# A minibinder against beta-lactamase

The target is beta-lactamase.

Target sequence: MSVRSVVPGLWQVPIRYVNAFILDDGDGLTLIDTGMPGGHATILEAIRSLGRAPADVRRILVTHCHSDHSGGLAELKRATSAPAFMHPVDAAMVREGRALRPLSPAPGLLNRLVCRFLLPDAPTEVEPTAVEHEVADGDALPGGLRAIHVPGHCAGQIALHWPGRGGVLIAADAAANAFGLALSPMYEDLSEGRRSLARLSALDFEVAVFGHGRPILSGASKRFARMWPPAR

Starting minibinder: MSDERLRQFAGFLFVVPAIEKEGVSQDNLDAVVVETGLSEDTVSKAIDVAIKFDNGEPDEEDKEEAFEIGEKTLEEKS

Here is the predicted structure of the unmutated complex.
């Protein structure tokens, strides 16, 4: 429906069952994820609703290659002229127009159902497009964001940590909050995903947002740590 | 999956956490009814389908039944 303020300077843009985000750091806009094919239209409308223009977009960060996160990238790049940023593993996929590697369900009946009903229809391709910048674990990004490589759901997945503004984690699909905080329904490598979540749980953040589901607006890192204790 | 089917699937998934929590069995029908507030008929059908997906070999008809249960769930919640 409409853009949703998470904290000052960060908005969530729901697109069907997936979330994209708009970050305003005072110098311009950063887009985080792009929805499924056609999702660019919803994001452009969200930008306009904030009184901004496509020319205000400085960069597009894409958390992983899946079609519900990278599907609008090519169209958004054309509309904004902004460069794309991705982890090299998933950037290689998107450059070739590929969106999917084999996935397995996380444990439990709910996750098996989600996988059984949704995965057969998941697009395996997206419009190929250039990714101008590769993002490595630990990179400092504009706007005070820090990139964290969080493989498991996707080998080339990046989460983002914004330590200012009360501490915000943009978790991507490392976890979900559609039916409460939980593992995502499916992973390329569940053991790697659990290790990534343990690493995220060591960070300080009051707020978490997700590729799928509702934000956690307070106490988020404590909830992560209870579910996925830090390794140290 | 169409928007209509996605909505129906979400309706079905509304009852699944309660079924999983109590145990995937008709023996737990009353507890799931209390927890969800849904009718006995809807919950009983949902449990039958859940059994198929938990331990059985579900087919396309079981998926269609899940969509139908989802529609009933949304009607009962509205």
């Amino acid at each position: 429906m409409s853009v949703r303020s998470v904290v000052p300077g960060l908005w969530q843009v729901p697109i069907r069952y997936v979330n994209a985000f708009i970050l305003d750091d005072g110098d311009g806009l950063t887009l985080i994820d792009t929805g499924m094919p056609g999702g660019h239209a919803t994001i452009l409308e969200a930008i306009r609703s904030l009184g901004r223009a496509p020319a205000d977009v400085r960069r597009i960060l894409v958390t992983h290659c899946h079609s519900d996160h990278s599907g609008g990238l090519a169209e958004l790049k054309r509309a904004t002229s902004a460069p794309a940023f991705m982890h090299p593993v998933d950037a290689a996929m998107v450059r070739e127009g590929r969106a999917l590697r084999p996935l397995s369900p996380a444990p439990g009946l709910l996750n098996r159902l989600v996988c059984r009903f949704l995965l057969p229809d998941a697009p395996t391709e997206v419009e190929p497009t250039a990714v101008e910048h590769e993002v490595a674990d630990g990179d400092a990004l504009p706007g005070g964001l820090r990139a964290i490589h969080v493989p498991g759901h996707c080998a080339g997945q990046i989460a983002l940590h914004w330590p200012g503004r009360g501490g915000v984690l943009i978790a991507a699909d490392a976890a979900a909050n559609a039916f409460g905080l939980a593992l995502s329904p499916m992973y390329e490598d569940l053991s790697e995903g659990r290790r990534s979540l343990a690493r995220l749980s060591a960070l300080d953040f009051e707020v978490a947002v997700f590729g799928h589901g509702r934000p956690i607006l307070s106490g988020a890192s404590k909830r992560f740590a209870r579910m996925w204790p830090p390794a140290r | 999956m169409s928007d209509e089917r996605l909505r129906q699937f979400a309706g079905f998934l509304f009852v699944v956490p309660a079924i999983e929590k109590e145990g995937v069995s008709q023996d737990n029908l009353d507890a799931v009814v209390v927890e969800t507030g849904l009718s006995e008929d809807t919950v009983s059908k949902a449990i039958d389908v859940a059994i198929k997906f938990d331990n059985g070999e579900p087919d396309e008809e079981d998926k269609e039944e899940a969509f139908e249960i989802g529609e009933k769930t949304l009607e009962e919640k509205s």

All structures and effects on binding described here are computed predictions, not measurements.

## The target's helical leucines and F117

The first candidate makes two changes in the binder's first helix, L13A and E20D, and predicted affinity falls sharply. L13 packs against target L110, L113 and F179, whereas alanine reaches only F179. E20 lies against target G108 and L109 and hydrogen-bonds to the L109 backbone. Aspartate has the same charge but is one carbon shorter, and it makes no lasting contact. The starting design is kept.

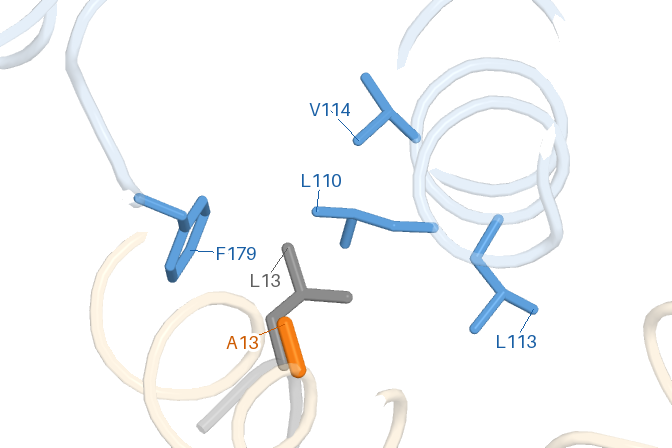
L13A beside target L110, L113, V114 and F179, with the old side chain gray, the new one orange and target residues blue. Each close-up shows one of several predicted models, with close polar atoms joined by dashes; some don't hold up in repeat predictions, and the text doesn't count them.

With D3K, F53M and K63R, predicted binding is much weaker. Reversing the charge at binder position 3 removes a salt bridge to target R16. In the third helix, F53 rests on target L113, R116 and F117, and methionine loses the R116 contact. In the fourth, R63 keeps lysine's packing on target F117 and adds a hydrogen bond to its backbone. Binder E57 also pairs with target R116, but these gains apparently do not cover the losses.

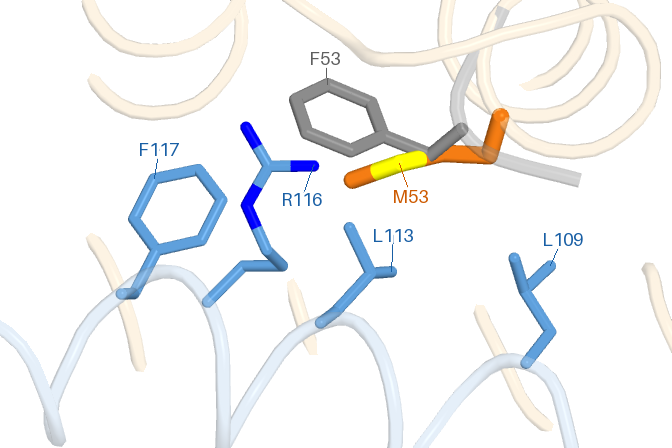
F53M among target L109, L113, R116 and F117.

A candidate carrying L6Q, F12H and L13P is far less likely to bind, by the model. It has no reliable pose, so its contacts cannot be read. Glutamine and histidine are more polar than the side chains that covered target Y17 and L113, and proline may distort the first helix.

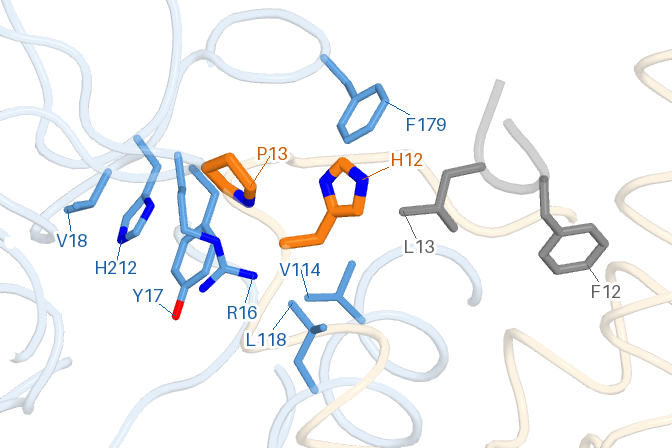
L13P and F12H, overlaid on the earlier design's pose, near target Y17, V114, L118 and F179.

L13D with E20F is predicted to impair binding severely. Again the binder cannot be placed with confidence. Aspartate would bring a charge into a site lined by target leucines and F179, while phenylalanine cannot make E20's hydrogen bond to the target backbone. Either could be costly.

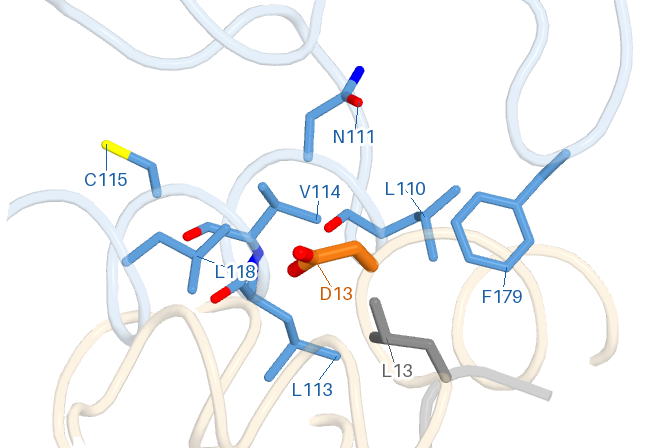
L13D, superimposed on the earlier design's pose, with target L110, L113, V114 and F179.

For F53Y and K63W, predicted affinity is lower. Tyrosine adds only a hydroxyl, yet Y53 keeps just target L113, while the bulky W63 packs on target R116 and F117. Binder E57 gains a salt bridge to R116, but binder P58 loses its backbone hydrogen bond there. Binder M1 and F9 also lose target L118 and V114, respectively, suggesting that the whole binder shifts.

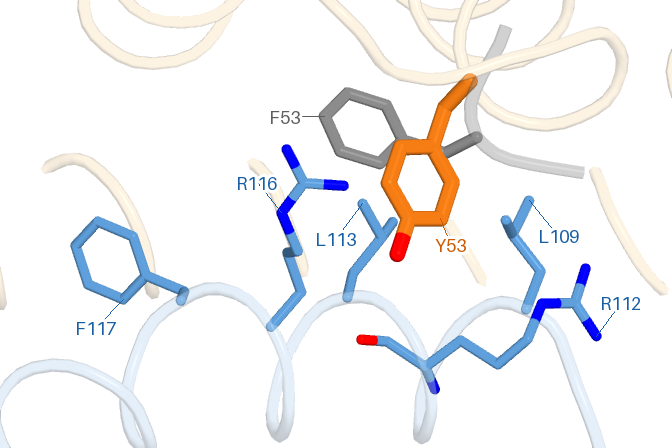
F53Y with target L109, R112, L113, R116 and F117.

Combining M1A, F12W and L13Y makes predicted binding far weaker. No dependable pose emerges. Alanine lacks the reach with which M1 covers target F117 and L118, and the larger rings at positions 12 and 13 may crowd target L113. The starting design remains the best design so far.

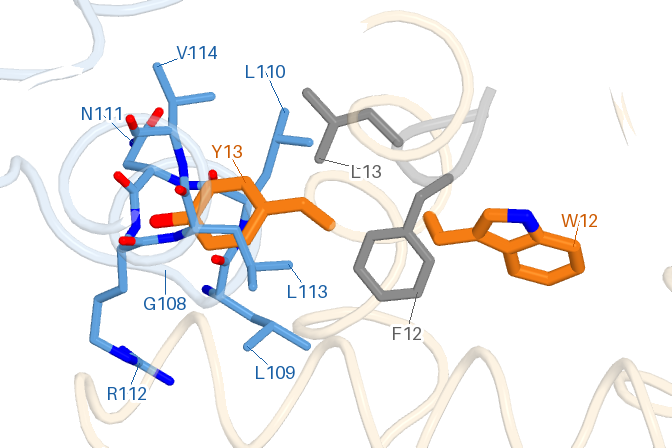
L13Y and F12W, placed on the earlier design's pose, beside target L109, L110, L113 and V114.

When L13A is paired with E57D, predicted affinity is essentially unchanged. A13 again gives up target L110 and L113 and retains F179, while neither acid at loop position 57 holds a steady contact. A small nonpolar residue thus seems tolerable at 13, which points to E20D, alone or in combination, as the likely problem in the first candidate. Neither change is kept.

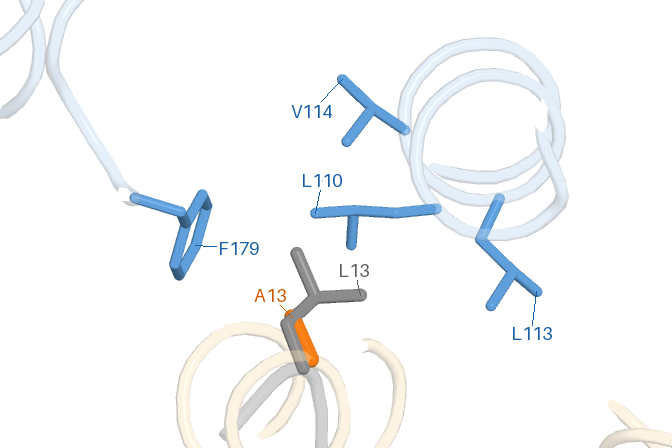
L13A facing target L110, L113, V114 and F179.

## Around target Y17 and F179

The next candidate introduces A10F, G11A and F14R into the first helix, and predicted affinity rises. None of the old residues has a lasting contact with the target. F10 now packs against target Y17, and R14 grazes target F179. A11 stays out of contact, though alanine generally suits a helix better than glycine. The new aromatic packing is a plausible contributor, but the changes are not tested separately. All three enter the best design so far.

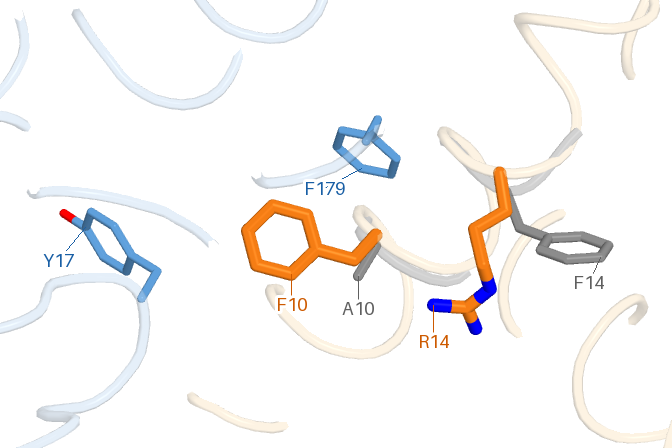
A10F and F14R with target Y17 and F179.

With D3E, F9Y and F67E, the binder is much less likely to bind, by the model. Its position becomes uncertain. F9 sits among target L113, V114, F117 and L118, where a hydroxyl may find no partner. F67E puts a charge where a ring lay against target F117, and the longer acid at 3 may alter the salt bridge to target R16.

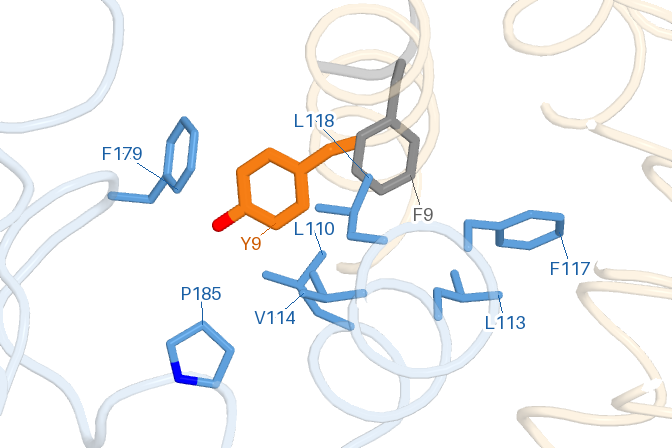
F9Y among target L113, V114, F117 and L118.

P17V and V24I together are predicted to improve binding. Binder P17 has no steady contact, but valine packs on target L110 and F179 and restores a backbone amide hydrogen to the first helix. In the following loop, V24 only brushes target L109, whereas the longer isoleucine packs against it. Both changes plausibly extend the hydrophobic interface, and both are carried forward. In this new best design so far, binder R14 also rests on target F179.

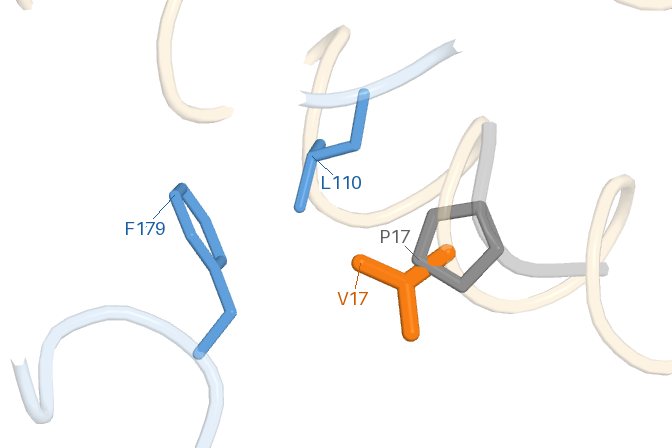
P17V beside target L110 and F179.

Predicted affinity falls with L13T and R14G. Threonine retains target L110 and F179 but loses L113, glycine scarcely reaches F179, and binder V16 loses target L110. Since alanine was tolerated at 13, smaller size alone is an unlikely explanation. Threonine's polarity, the missing arginine side chain or the lower helix propensity of both new residues may matter.

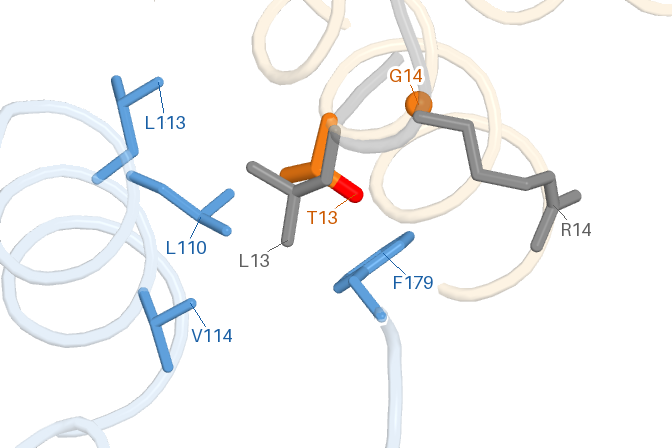
L13T and R14G near target L110, L113, V114 and F179.

A candidate with F10M, F12A and F53M has much lower predicted affinity. M10 trades target Y17 for F179, and A12 no longer reaches target L113. M53 keeps L113 and forms a backbone hydrogen bond with target R112, but leaves R116 and F117. Binder P58 picks up F117 as binder M1 loses it, and binder F9 and D54 also lose packing. Removing these rings together probably loosens the fit.

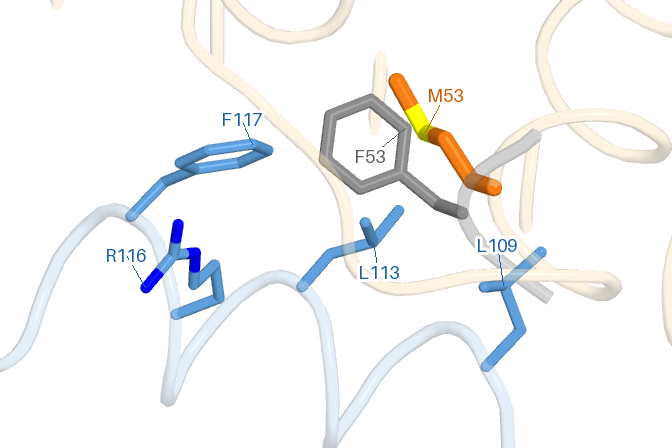
F53M next to target L109, L113, R116 and F117.

F9S, F10Y and R14V are predicted to impair binding greatly. Serine abandons target L113 and V114 and only skims F117 and L118. Y10 moves from target Y17 to L118 and F179, V14 keeps arginine's contact with F179, and binder M1 loses F117. Emptying the hydrophobic site around position 9 is the most evident loss, though it is not isolated.

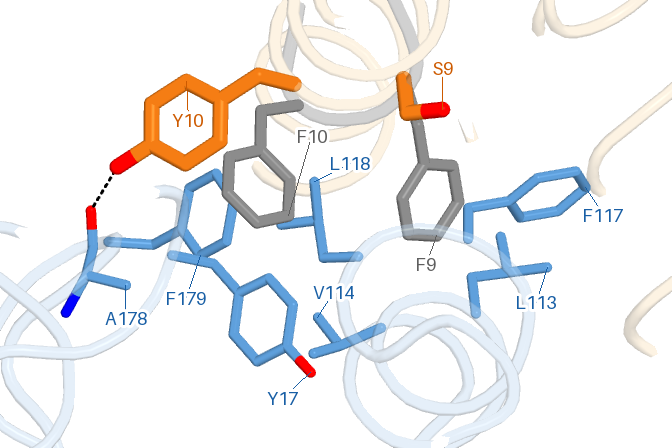
F10Y and F9S with target Y17, L113, V114, F117, L118 and F179.

## The ends of the first helix and the neighboring helices

After L6N and E20R, predicted binding is far weaker. The polar asparagine hardly meets target Y17, where leucine packed, and binder F10 loses Y17 too. R20 lies against target L110, giving up glutamate's packing and hydrogen bond at L109. Binder M1 loses target R16 and F117. Despite a new backbone hydrogen bond between binder D54 and target R112, both ends of the first helix appear less secure.

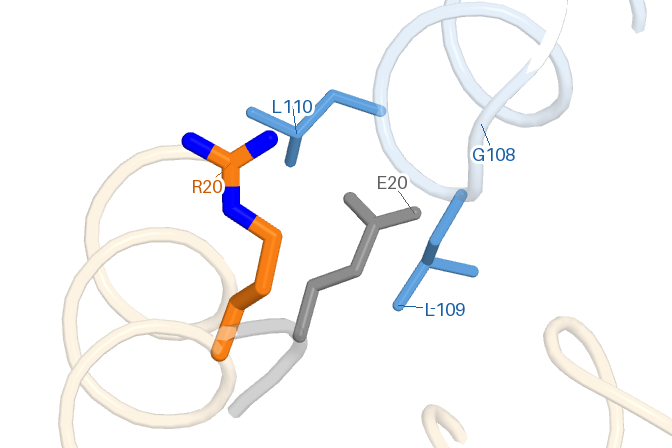
E20R near target G108, L109 and L110.

M1R, F10L and F53N leave the binder far less likely to bind, by the model. No trustworthy pose is found. Arginine would put a positive charge near target R16, leucine removes the ring against target Y17, and asparagine is a small, polar substitute for the ring on target L113, R116 and F117.

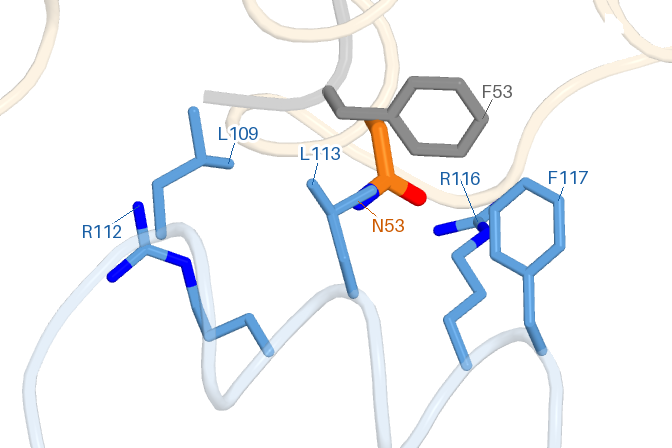
F53N, laid over the earlier design's pose, with target L109, R112, L113, R116 and F117.

With L13I and F53I, predicted affinity falls steeply. I13 keeps all of leucine's partners, although binder V16 loses target L110. I53 packs on target L109 and L113 but leaves R116 and F117, and binder P58 loses its hydrogen bond to R116. The contacts implicate position 53, where a branched side chain may be unable to span the same surface as a flat ring.

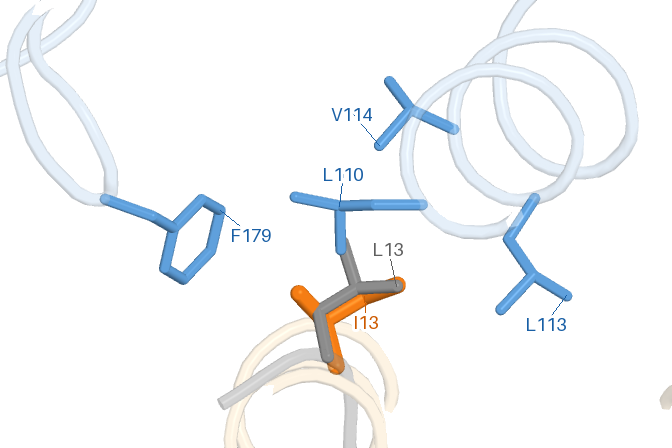
L13I among target L110, L113, V114 and F179.

Predicted affinity is much lower for I24F, A50R and A66M. F24 loses isoleucine's contact with target L109, and R50 packs there instead, where alanine was barely in reach. M66 stays on target F117. Binder F10 gains target L118, but binder F12 and V16 lose L113, V16 also loses L109, and binder K63 approaches the like-charged target R116. The larger side chains may be pushing the first helix out of place.

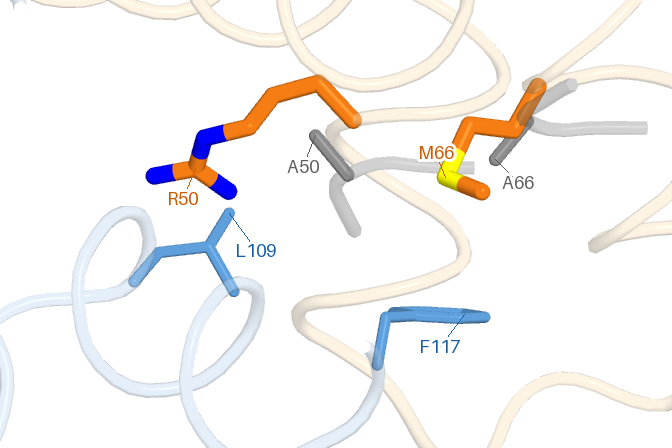
A66M and A50R with target L109 and F117.

The changes M1W, L13I and F53D make predicted binding much weaker. W1 keeps methionine's contacts and adds packing and a hydrogen bond to target D121, while I13 exchanges target L113 for V114. D53 leaves target F117 for L109 and forms salt bridges with target R112 and R116. Binder G56, P58 and K63 gain contacts too, but binder F9 loses target L113 and binder D54 loses target L109 and R112. With so many gains, the contacts do not readily explain the result, though a charge against L113 may be costly.

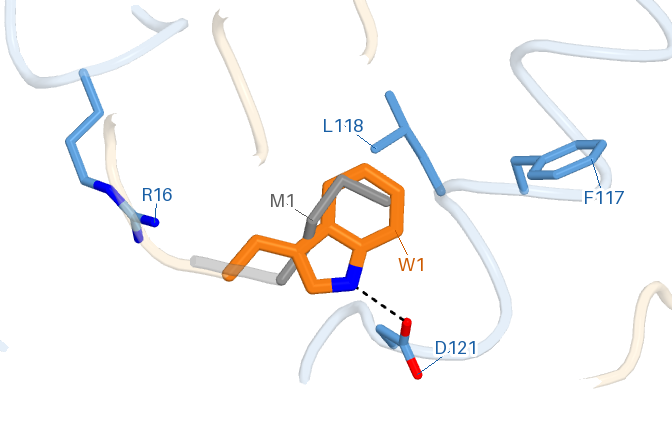
M1W with target R16, F117, L118 and D121.

## What the target asks of a binder

The best design overall carries A10F, G11A, F14R, P17V and V24I. Its predicted binding is far stronger than that of the starting design, and its interface is modelled with confidence.

Final sequence: MSDERLRQFFAFLRVVVAIEKEGISQDNLDAVVVETGLSEDTVSKAIDVAIKFDNGEPDEEDKEEAFEIGEKTLEEKS

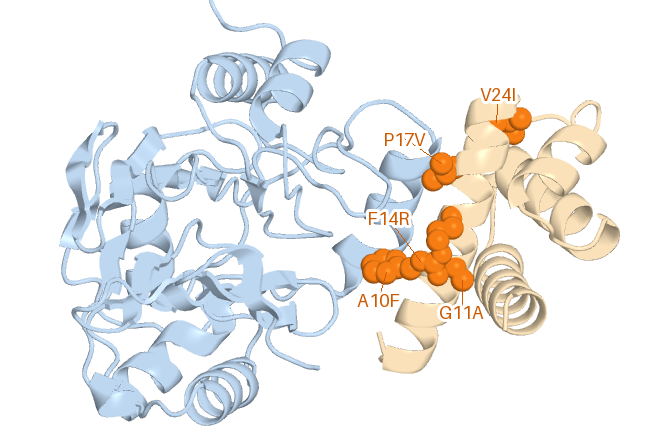
The final complex, with the target pale blue, the binder pale orange and side chains that differ from the start shown as orange spheres.

The predictions favor a nonpolar first helix lying along target L109, L110, L113, V114, F117 and L118. Binder F9 is central, supported by M1, F12 and V16. Position 13 accepts leucine and apparently alanine. Binder L6 and F10 cover target Y17, R14 and V17 cover target F179, and I24 reaches target L109. From the other helices, binder F53 spans target L113, R116 and F117, with K63, A66 and F67 also on F117.

At the edges, the predictions favor acids at binder positions 3 and 54, facing target R16 and R112, and a glutamate at 20, long enough to reach the target L109 backbone.

They disfavor candidates that replace F9 or F53, put polar residues or proline in the hydrophobic face, or enlarge side chains already in contact, even when new salt bridges appear. Because the changes come in groups, these preferences are inferences. Both predicted gains come from keeping the established contacts and adding packing at positions that previously touched little or nothing.